Designing a minibinder against 4-diphosphocytidyl-2-C-methyl-D-erythritol kinase

A phenylalanine lies on a strand of the target, 4-diphosphocytidyl-2-C-methyl-D-erythritol kinase from Carboxydothermus hydrogenoformans, in a site it shares with leucines, tyrosines and several charged residues. An 88-residue helical minibinder is modelled against this surface.

Target sequence: MLIFAPAKINLTLDILGKRPDGYHELWSVMQAITLGDLVEIEPAEGINLRVVGADLPVDSTNIAFKAVQALRAATGKAIGASITIRKKIPLEAGLAGGSADGAAVLYGLNKLYNLNLSQEELLEIGAKISADIPFCLTGGTALVQGIGEKVKKLPPLKKGYFVIYKPPFGISTKEAYLRLAGKDLTKEHPDREKILKALGKENLEDLGKFLKNLLEISALEINPEIYKYKNELLNLKPLGVLMSGSGSALFALTENLKKAKEIYYQLTLPGQKFIVRPYAAGPTCLKL

Starting binder: MKNSSSSKFSLANPQEALDYVKKALKEGLDSADKFVPMLALIAIIGALTGQKEEAKKAAKEVIKLFKEKYDMKDKEDDIELFKSQFNL

The two are predicted to dock like this:
Amino acid sequence: MLIFAPAKINLTLDILGKRPDGYHELWSVMQAITLGDLVEIEPAEGINLRVVGADLPVDSTNIAFKAVQALRAATGKAIGASITIRKKIPLEAGLAGGSADGAAVLYGLNKLYNLNLSQEELLEIGAKISADIPFCLTGGTALVQGIGEKVKKLPPLKKGYFVIYKPPFGISTKEAYLRLAGKDLTKEHPDREKILKALGKENLEDLGKFLKNLLEISALEINPEIYKYKNELLNLKPLGVLMSGSGSALFALTENLKKAKEIYYQLTLPGQKFIVRPYAAGPTCLKL
Amino acid sequence: MKNSSSSKFSLANPQEALDYVKKALKEGLDSADKFVPMLALIAIIGALTGQKEEAKKAAKEVIKLFKEKYDMKDKEDDIELFKSQFNL
Repeated sequence: MLIFAPAKINLTLDILGKRPDGYHELWSVMQAITLGDLVEIEPAEGINLRVVGADLPVDSTNIAFKAVQALRAATGKAIGASITIRKKIPLEAGLAGGSADGAAVLYGLNKLYNLNLSQEELLEIGAKISADIPFCLTGGTALVQGIGEKVKKLPPLKKGYFVIYKPPFGISTKEAYLRLAGKDLTKEHPDREKILKALGKENLEDLGKFLKNLLEISALEINPEIYKYKNELLNLKPLGVLMSGSGSALFALTENLKKAKEIYYQLTLPGQKFIVRPYAAGPTCLKL
Repeated sequence: MKNSSSSKFSLANPQEALDYVKKALKEGLDSADKFVPMLALIAIIGALTGQKEEAKKAAKEVIKLFKEKYDMKDKEDDIELFKSQFNL
């Protein structure tokens, strides 16, 4: 079985406060993109995990491994798999690469073994593994609330291009959330009505204006170098620029490929860069 | 001693990925929605193997095959991007 596992970006990321359980209450518009991993799954005894194109643990700390274990626990079946992940999504970039692979494993094993789990059941299982898995299972354009488990599909974004720009450094998600504590965020919250309206009308100019991510505030304090990357993108005059998730990847929204290419070829700082499109689905089976 | 069946589905090059896409289209890929994932397959294998010219040829043929089989009007921006990515 071969599965395409799309990455995500955040078009908004609002944080409403810290919950009693220590997690943060979120309001985020998430978008799947055409950058993705390939996840190959075969029946096997036990759990055999291989990663190609990145140096990642292949033990029980890996989200894909946890996905098999979670399906065993949820179904009571002795589910095994041989899994090969061909990585293209940059690590620790705010692009949910690990969760995309975990979502692909949940989706793929449900099909491979005819487990007949509903989408709602897969979302519940995925939410216990990683906060981003419920969106990664859903794909397209969606509103995400709670800690990440409440996913509501929105009309899919079909227009626009994103230039992804990943610095060679990471930003700790834990530290990014911690540094928001005690800050006055009154003027930093996204305009929820305006971004949802821009998406519904597919008005890319307005979408670019209303991009907002509260974690940019703390990311700048953690590593001010991210400002060099953001300013380089801003100086090239896209429709908008935002950090995805807790970073460190940024993206620039453009109306057409010509502008996306102009930005892409003028970027000078170290790191990875991609031109991508909105993707309308989640994990996509290419072969059974 | 277990026969380590290494992954039985391992794409070694973009031509194998293209042959796979041709087979899948004949066996009833049921929509144009598979277009982006099939080109992503070619791009990922091309990047991992360094076989850029083979990936270019494969991508060109995938675009042709999907245009022959499906109405691709809502995929024009995706086609434009993939053509640029593969220097077509």

Every structure and verdict here reflects a computed view of the interface, with no laboratory measurement behind it. Each design swaps residues in the working design, the best binder so far, and is compared with it.

1. Problem: In the starting binder, Pro37 on helix 2 rests against target Phe4, Tyr279, Thr284 and Leu286, while Asp78 on helix 4 pairs with target Arg277. Is a design with isoleucine in place of Pro37 and glutamate in place of Asp78 predicted to bind better? Solution: No, it is predicted to be far worse. No reliable bound arrangement emerges, so neither swap can be singled out.

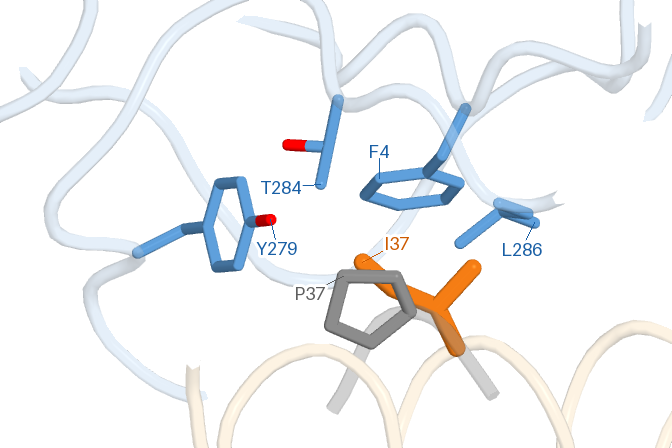
Isoleucine in place of Pro37, with the old side chain gray, the new one orange, and target Phe4, Tyr279, Thr284 and Leu286 blue. Only one of the repeated predictions is pictured each time, with dashes for its possible hydrogen bonds; only those that persist from model to model count as bonds in the text.

2. Problem: Binder Asp78 forms a salt bridge with target Arg277. Is predicted binding better with arginine in its place, or not? Solution: It is much worse. Two positive side chains now meet, the binder shifts, and its Lys34 loses a hydrogen bond to the backbone of target Cys285. Repulsion replacing attraction is the likely cause.

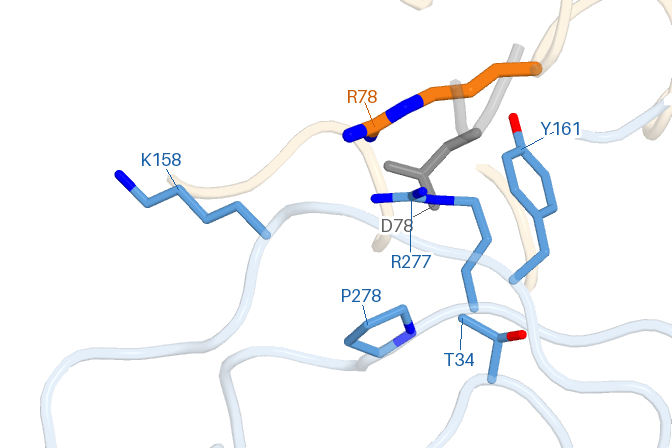
Arginine in place of Asp78, with target Tyr161, Arg277 and Pro278.

3. Problem: Leu41, on binder helix 2, touches target Leu2, Leu38 and Leu286. Is glutamate in its place likely to make the binder stickier? Solution: No, it is predicted to be far less sticky. Glutamate reaches the same three leucines, which probably shield its charge from water without offering it a partner.

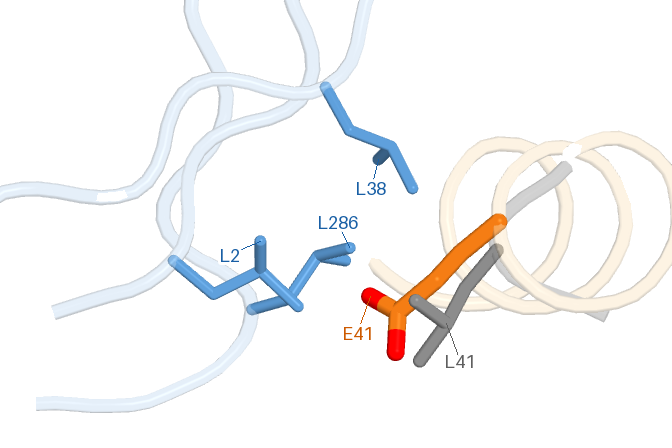
Glutamate in place of Leu41, with target Leu2, Leu38 and Leu286.

4. Problem: Phe9, in a binder loop, leans on target Leu2 and Lys287. Does alanine in its place weaken the interaction? Solution: No, the predicted interaction tightens, and this becomes the working design. Alanine only grazes target Glu40 and Arg86. Removing the ring may let the loop settle differently, though the contacts alone do not explain the gain.

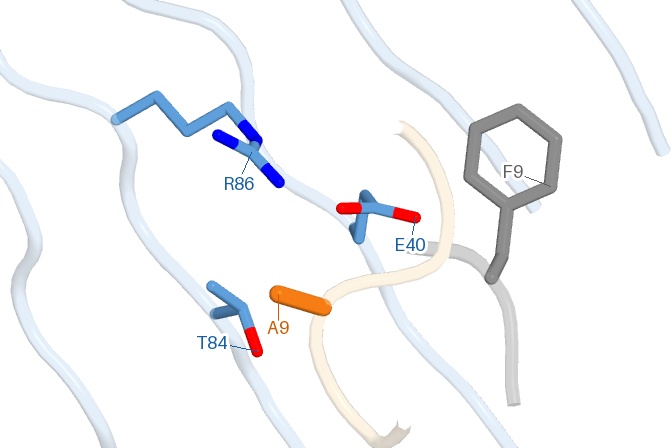
Alanine in place of Phe9, the old binder overlaid on the new pose, with target Glu40, Thr84 and Arg86.

5. Problem: The backbone of binder loop residue Leu11 now hydrogen-bonds to target Arg86, and Ile44 on helix 2 touches target Leu38 and Lys88. Is a design with isoleucine in place of Leu11 and glutamate in place of Ile44 predicted to bind better? Solution: No, it is predicted to be comparable, and neither swap is kept. Ile11 lies against target Arg86, while Glu44 keeps target Leu38 and forms a salt bridge with Lys88. The new charge pair may offset contacts lost elsewhere.

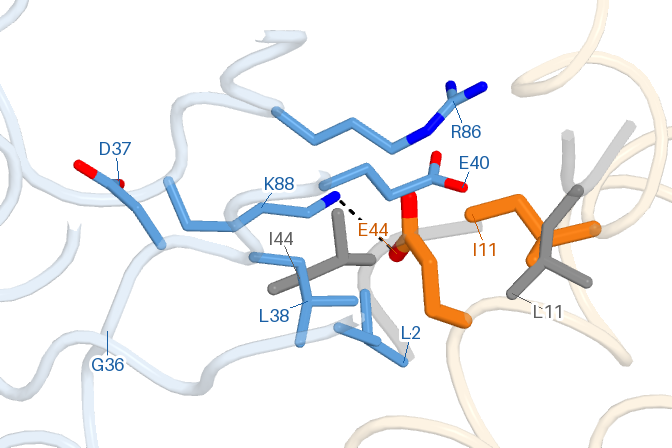
Glutamate in place of Ile44 and isoleucine in place of Leu11, with target Leu38, Arg86 and Lys88.

6. Problem: Binder loop residue Lys8 just brushes target Arg50 and Thr84. Is predicted binding better with tryptophan in its place? Solution: No, it is worse. Tryptophan covers target Leu2, Leu38, Glu40 and Arg86, and its backbone bonds to Glu40. However, the binder shifts, its Ala40 leaving target Phe4 and its Ile44 leaving target Lys88. The local gain seems to cost helix 2 some of its fit.

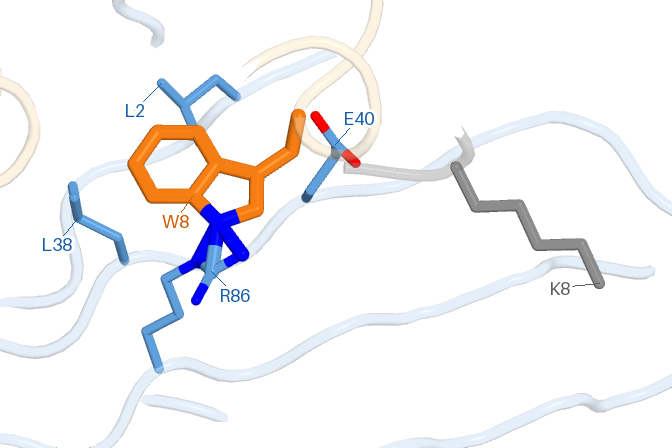
Tryptophan in place of Lys8, the old binder overlaid on the new pose, with target Leu2, Leu38, Glu40 and Arg86.

7. Problem: Binder Ile44 sits against target Leu38 and Lys88. Is aspartate in its place likely to make the binder stickier? Solution: No, predicted binding is about unchanged. The binder shifts, and aspartate gives up target Leu38 while forming a salt bridge with Lys88, apparently an even trade.

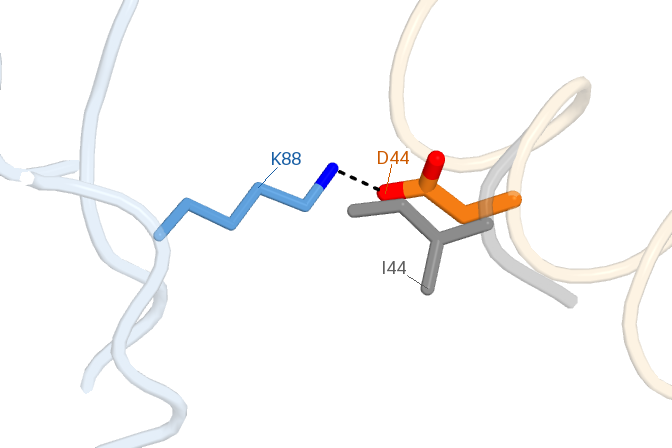
Aspartate in place of Ile44, the old binder overlaid on the new pose, with target Lys88.

8. Problem: Binder Pro37 nestles among target Phe4, Tyr279, Thr284 and Leu286. Does threonine in its place weaken the interaction? Solution: Yes, the predicted interaction weakens greatly. The binder can no longer be placed with confidence. A branched, polar side chain may be a poor substitute for a compact ring in this largely nonpolar spot.

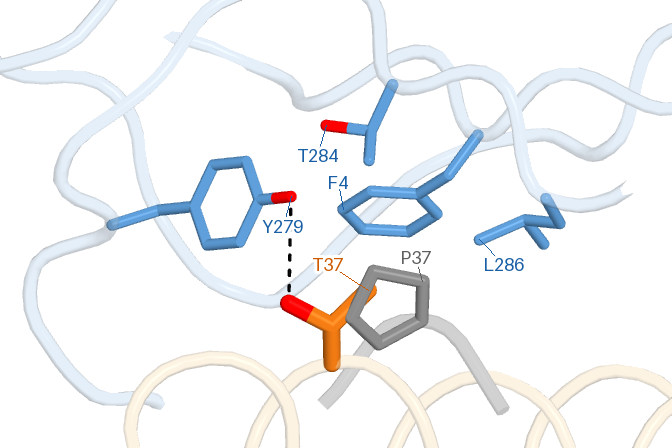
Threonine in place of Pro37, with target Phe4, Tyr279, Thr284 and Leu286.

9. Problem: Binder Pro37 has those same four neighbours, and binder Leu11 bonds through its backbone to target Arg86. Is a design with glutamate in place of Leu11 and glycine in place of Pro37 predicted to bind better? Solution: No, it is predicted to be worse. The binder moves, with Glu11 scarcely reaching target Val52 and Gly37 only skimming target Phe4 and Leu286. Lost proline packing is a plausible cause, but either swap could contribute.

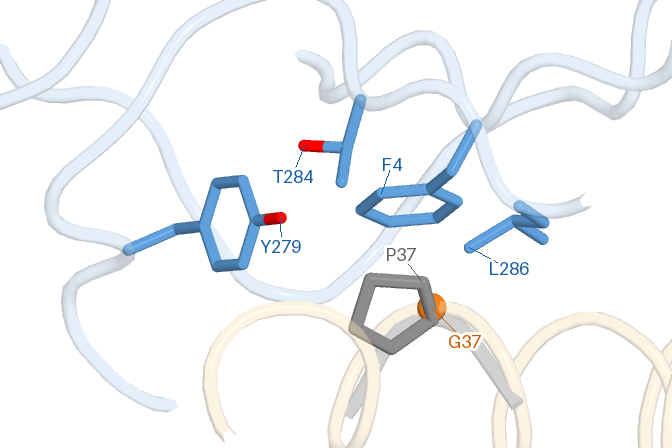
Glycine in place of Pro37, with target Phe4, Tyr279, Thr284 and Leu286.

10. Problem: Leu81, on binder helix 4, contacts target Ile275, Val276 and Arg277. Is predicted binding better with tyrosine in its place, or not? Solution: It is about the same. Tyrosine keeps those partners, adds target Thr34 and Tyr161, and hydrogen-bonds to Thr34 and the Ile275 backbone. Losses elsewhere, including a bond from binder Ser10 to target Glu40, may cancel the benefit.

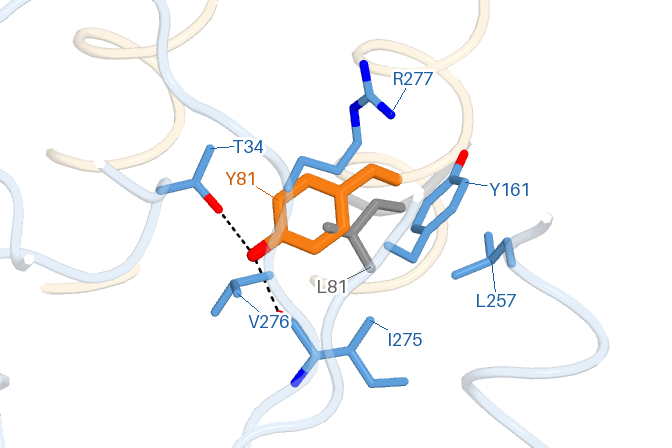
Tyrosine in place of Leu81, with target Thr34, Tyr161, Ile275, Val276 and Arg277.

11. Problem: Asp33, on binder helix 2, grazes target Tyr279, and binder Leu81 lies along target Ile275 to Arg277. Are leucine in place of Asp33 and phenylalanine in place of Leu81 likely to make the binder stickier? Solution: No, it is predicted to be much less sticky. Leu33 settles on target Tyr279 and Phe81 adds target Tyr161, but binder Lys34 and Pro37 lose target Cys285 and Thr284, respectively. Helix 2 may be unseated, though neither swap is tested alone.

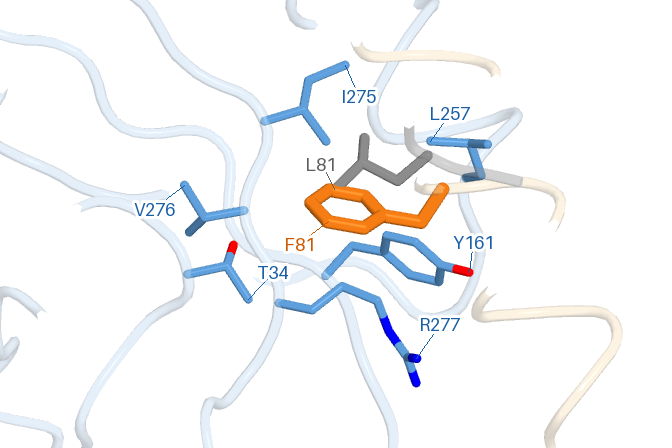
Phenylalanine in place of Leu81, with target Tyr161, Ile275, Val276 and Arg277.

12. Problem: Val36, on binder helix 2, touches target Thr34 and Tyr279. Does glutamate in its place weaken the interaction? Solution: Yes, predicted binding falls sharply. No trustworthy complex emerges, perhaps because a longer, charged side chain cannot sit where valine meets the tyrosine.

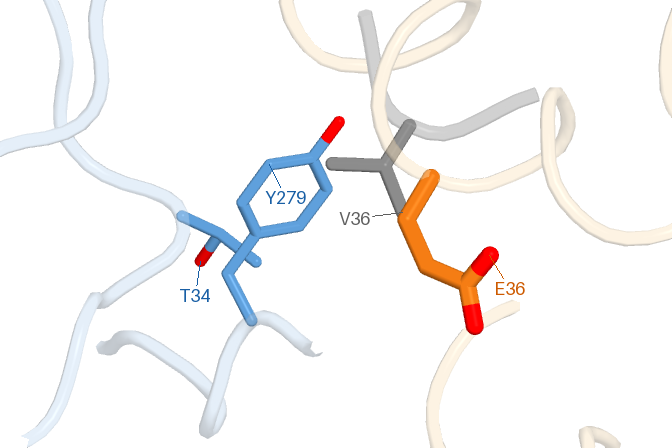
Glutamate in place of Val36, with target Thr34 and Tyr279.

13. Problem: Binder Leu81 covers target Ile275, Val276 and Arg277. Is a design with aspartate in its place predicted to bind better? Solution: No, it is predicted to be worse. Aspartate touches target Tyr161 and Arg277 but loses Ile275 and Val276. Leucine and tyrosine both reach that nonpolar pair, suggesting that covering it matters.

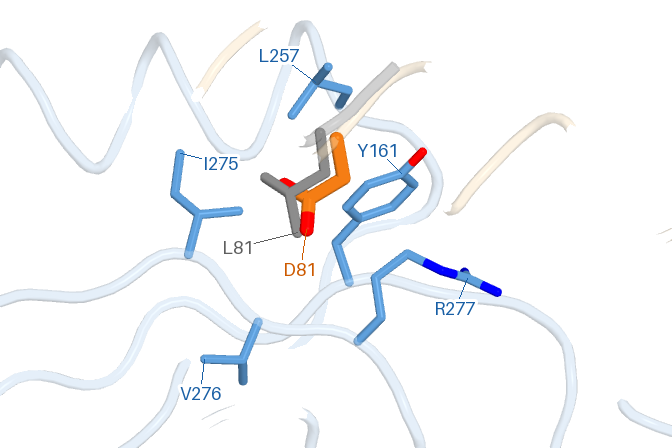
Aspartate in place of Leu81, with target Tyr161, Ile275, Val276 and Arg277.

14. Problem: Tyr20, on binder helix 1, rests on target Leu2, Leu286 and Lys287 and hydrogen-bonds to the Lys287 backbone. Is predicted binding better with aspartate in its place? Solution: No, it is far worse. Aspartate offers only a salt bridge to target Lys287, which probably cannot repay the lost ring packing and hydrogen bond.

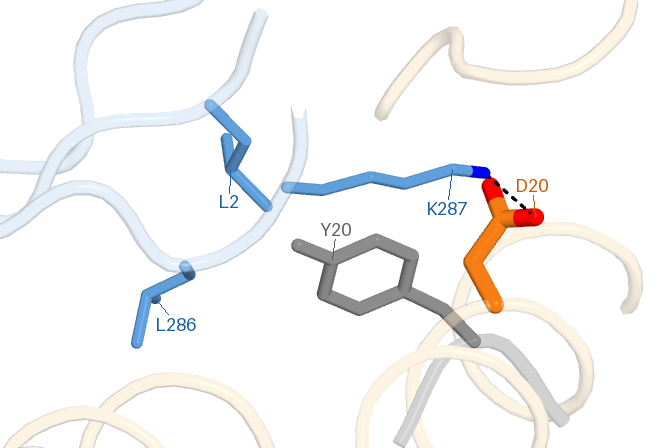
Aspartate in place of Tyr20, with target Leu2, Leu286 and Lys287.

15. Problem: Binder Leu11 makes its backbone bond to target Arg86, and binder Leu41 now touches target Leu2 and Leu38. Are phenylalanine in place of Leu11 and alanine in place of Leu41 likely to make the binder stickier? Solution: Yes, it is predicted to be stickier, and both swaps join the working design. Phe11 lies against target Arg86, while Ala41 keeps target Leu38, which binder Ile45 now reaches too. A smaller nonpolar residue may let the helix sit closer, but the credit cannot be divided.

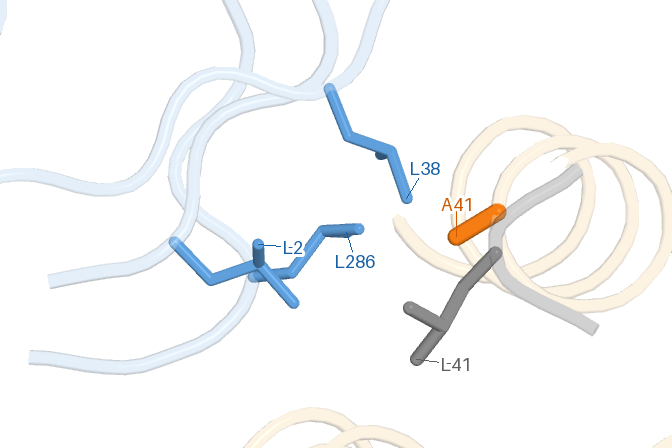
Alanine in place of Leu41, with target Leu2, Leu38 and Leu286.

16. Problem: Asp30, in a binder loop, has no lasting contact with the target. Does leucine in its place weaken the interaction? Solution: No, the predicted interaction tightens, and the swap is carried forward. Leucine only brushes target Leu286. Elsewhere, binder Ser10 meets target Leu2, and the backbones of binder Ser10 and Phe11 bond to target Arg86, so the benefit may be indirect.

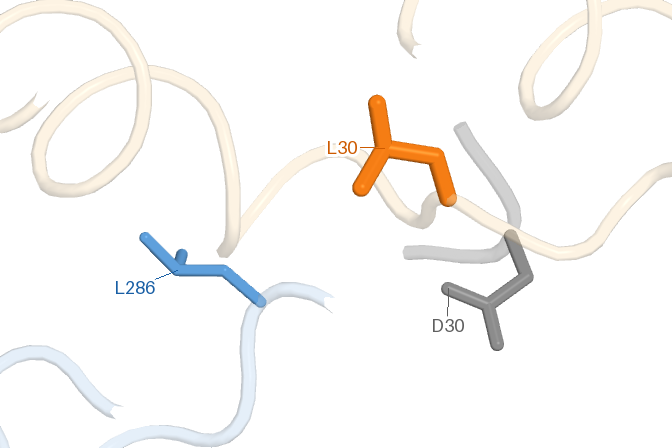
Leucine in place of Asp30, with target Leu286.

17. Problem: Binder Pro37 still contacts target Phe4, Tyr279, Thr284 and Leu286. Is a design with leucine in its place predicted to bind better? Solution: No, it is predicted to be far worse. Leucine touches all four, yet binder Lys34 loses its bond to target Cys285 and binder Val36 leaves target Tyr279. Proline's shape and backbone constraint probably matter beyond its nonpolar character.

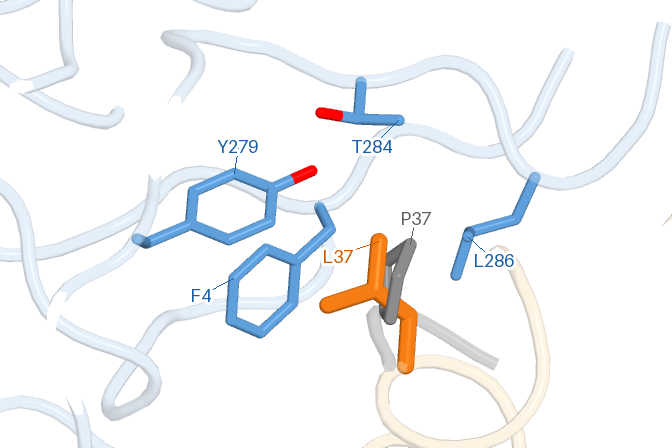
Leucine in place of Pro37, with target Phe4, Tyr279, Thr284 and Leu286.

The best overall is design 16, which carries Ala9, Phe11, Leu30 and Ala41. Its interface is modelled with confidence, and it is predicted to bind far better than the start.

Final binder: MKNSSSSKASFANPQEALDYVKKALKEGLLSADKFVPMLAAIAIIGALTGQKEEAKKAAKEVIKLFKEKYDMKDKEDDIELFKSQFNL

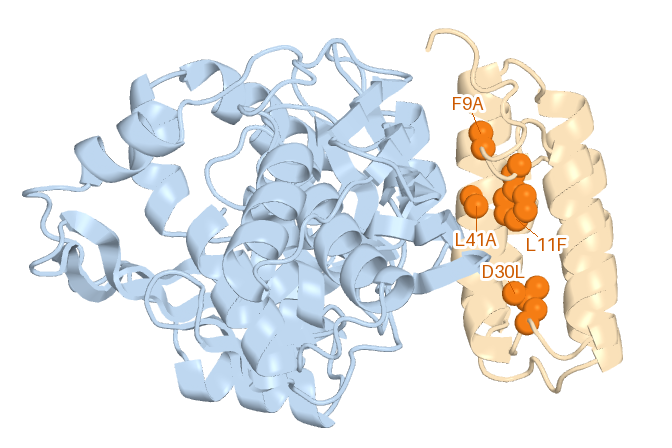
The whole final complex, target pale blue and binder pale orange, with side chains that differ from the start as orange spheres.

The predictions favor a binder anchored by helix 2, with proline at 37 against target Phe4 and Tyr279, and nonpolar residues at 36 and 41, where alanine suffices for the latter. They also favor tyrosine at binder position 20 beside target Leu286 and Lys287, aspartate at 78 facing target Arg277, and leucine or tyrosine at 81 over target Ile275 and Val276. Binder position 44 accepts isoleucine or an acid paired with target Lys88. In the loops, alanine at 9 and leucine at 30 are preferred, as is phenylalanine at 11 when combined with Ala41.

The predictions argue against replacing binder Pro37, putting acids on the target's nonpolar patches, setting a positive charge opposite target Arg277, and adding bulk that gains local contacts while disturbing helix 2.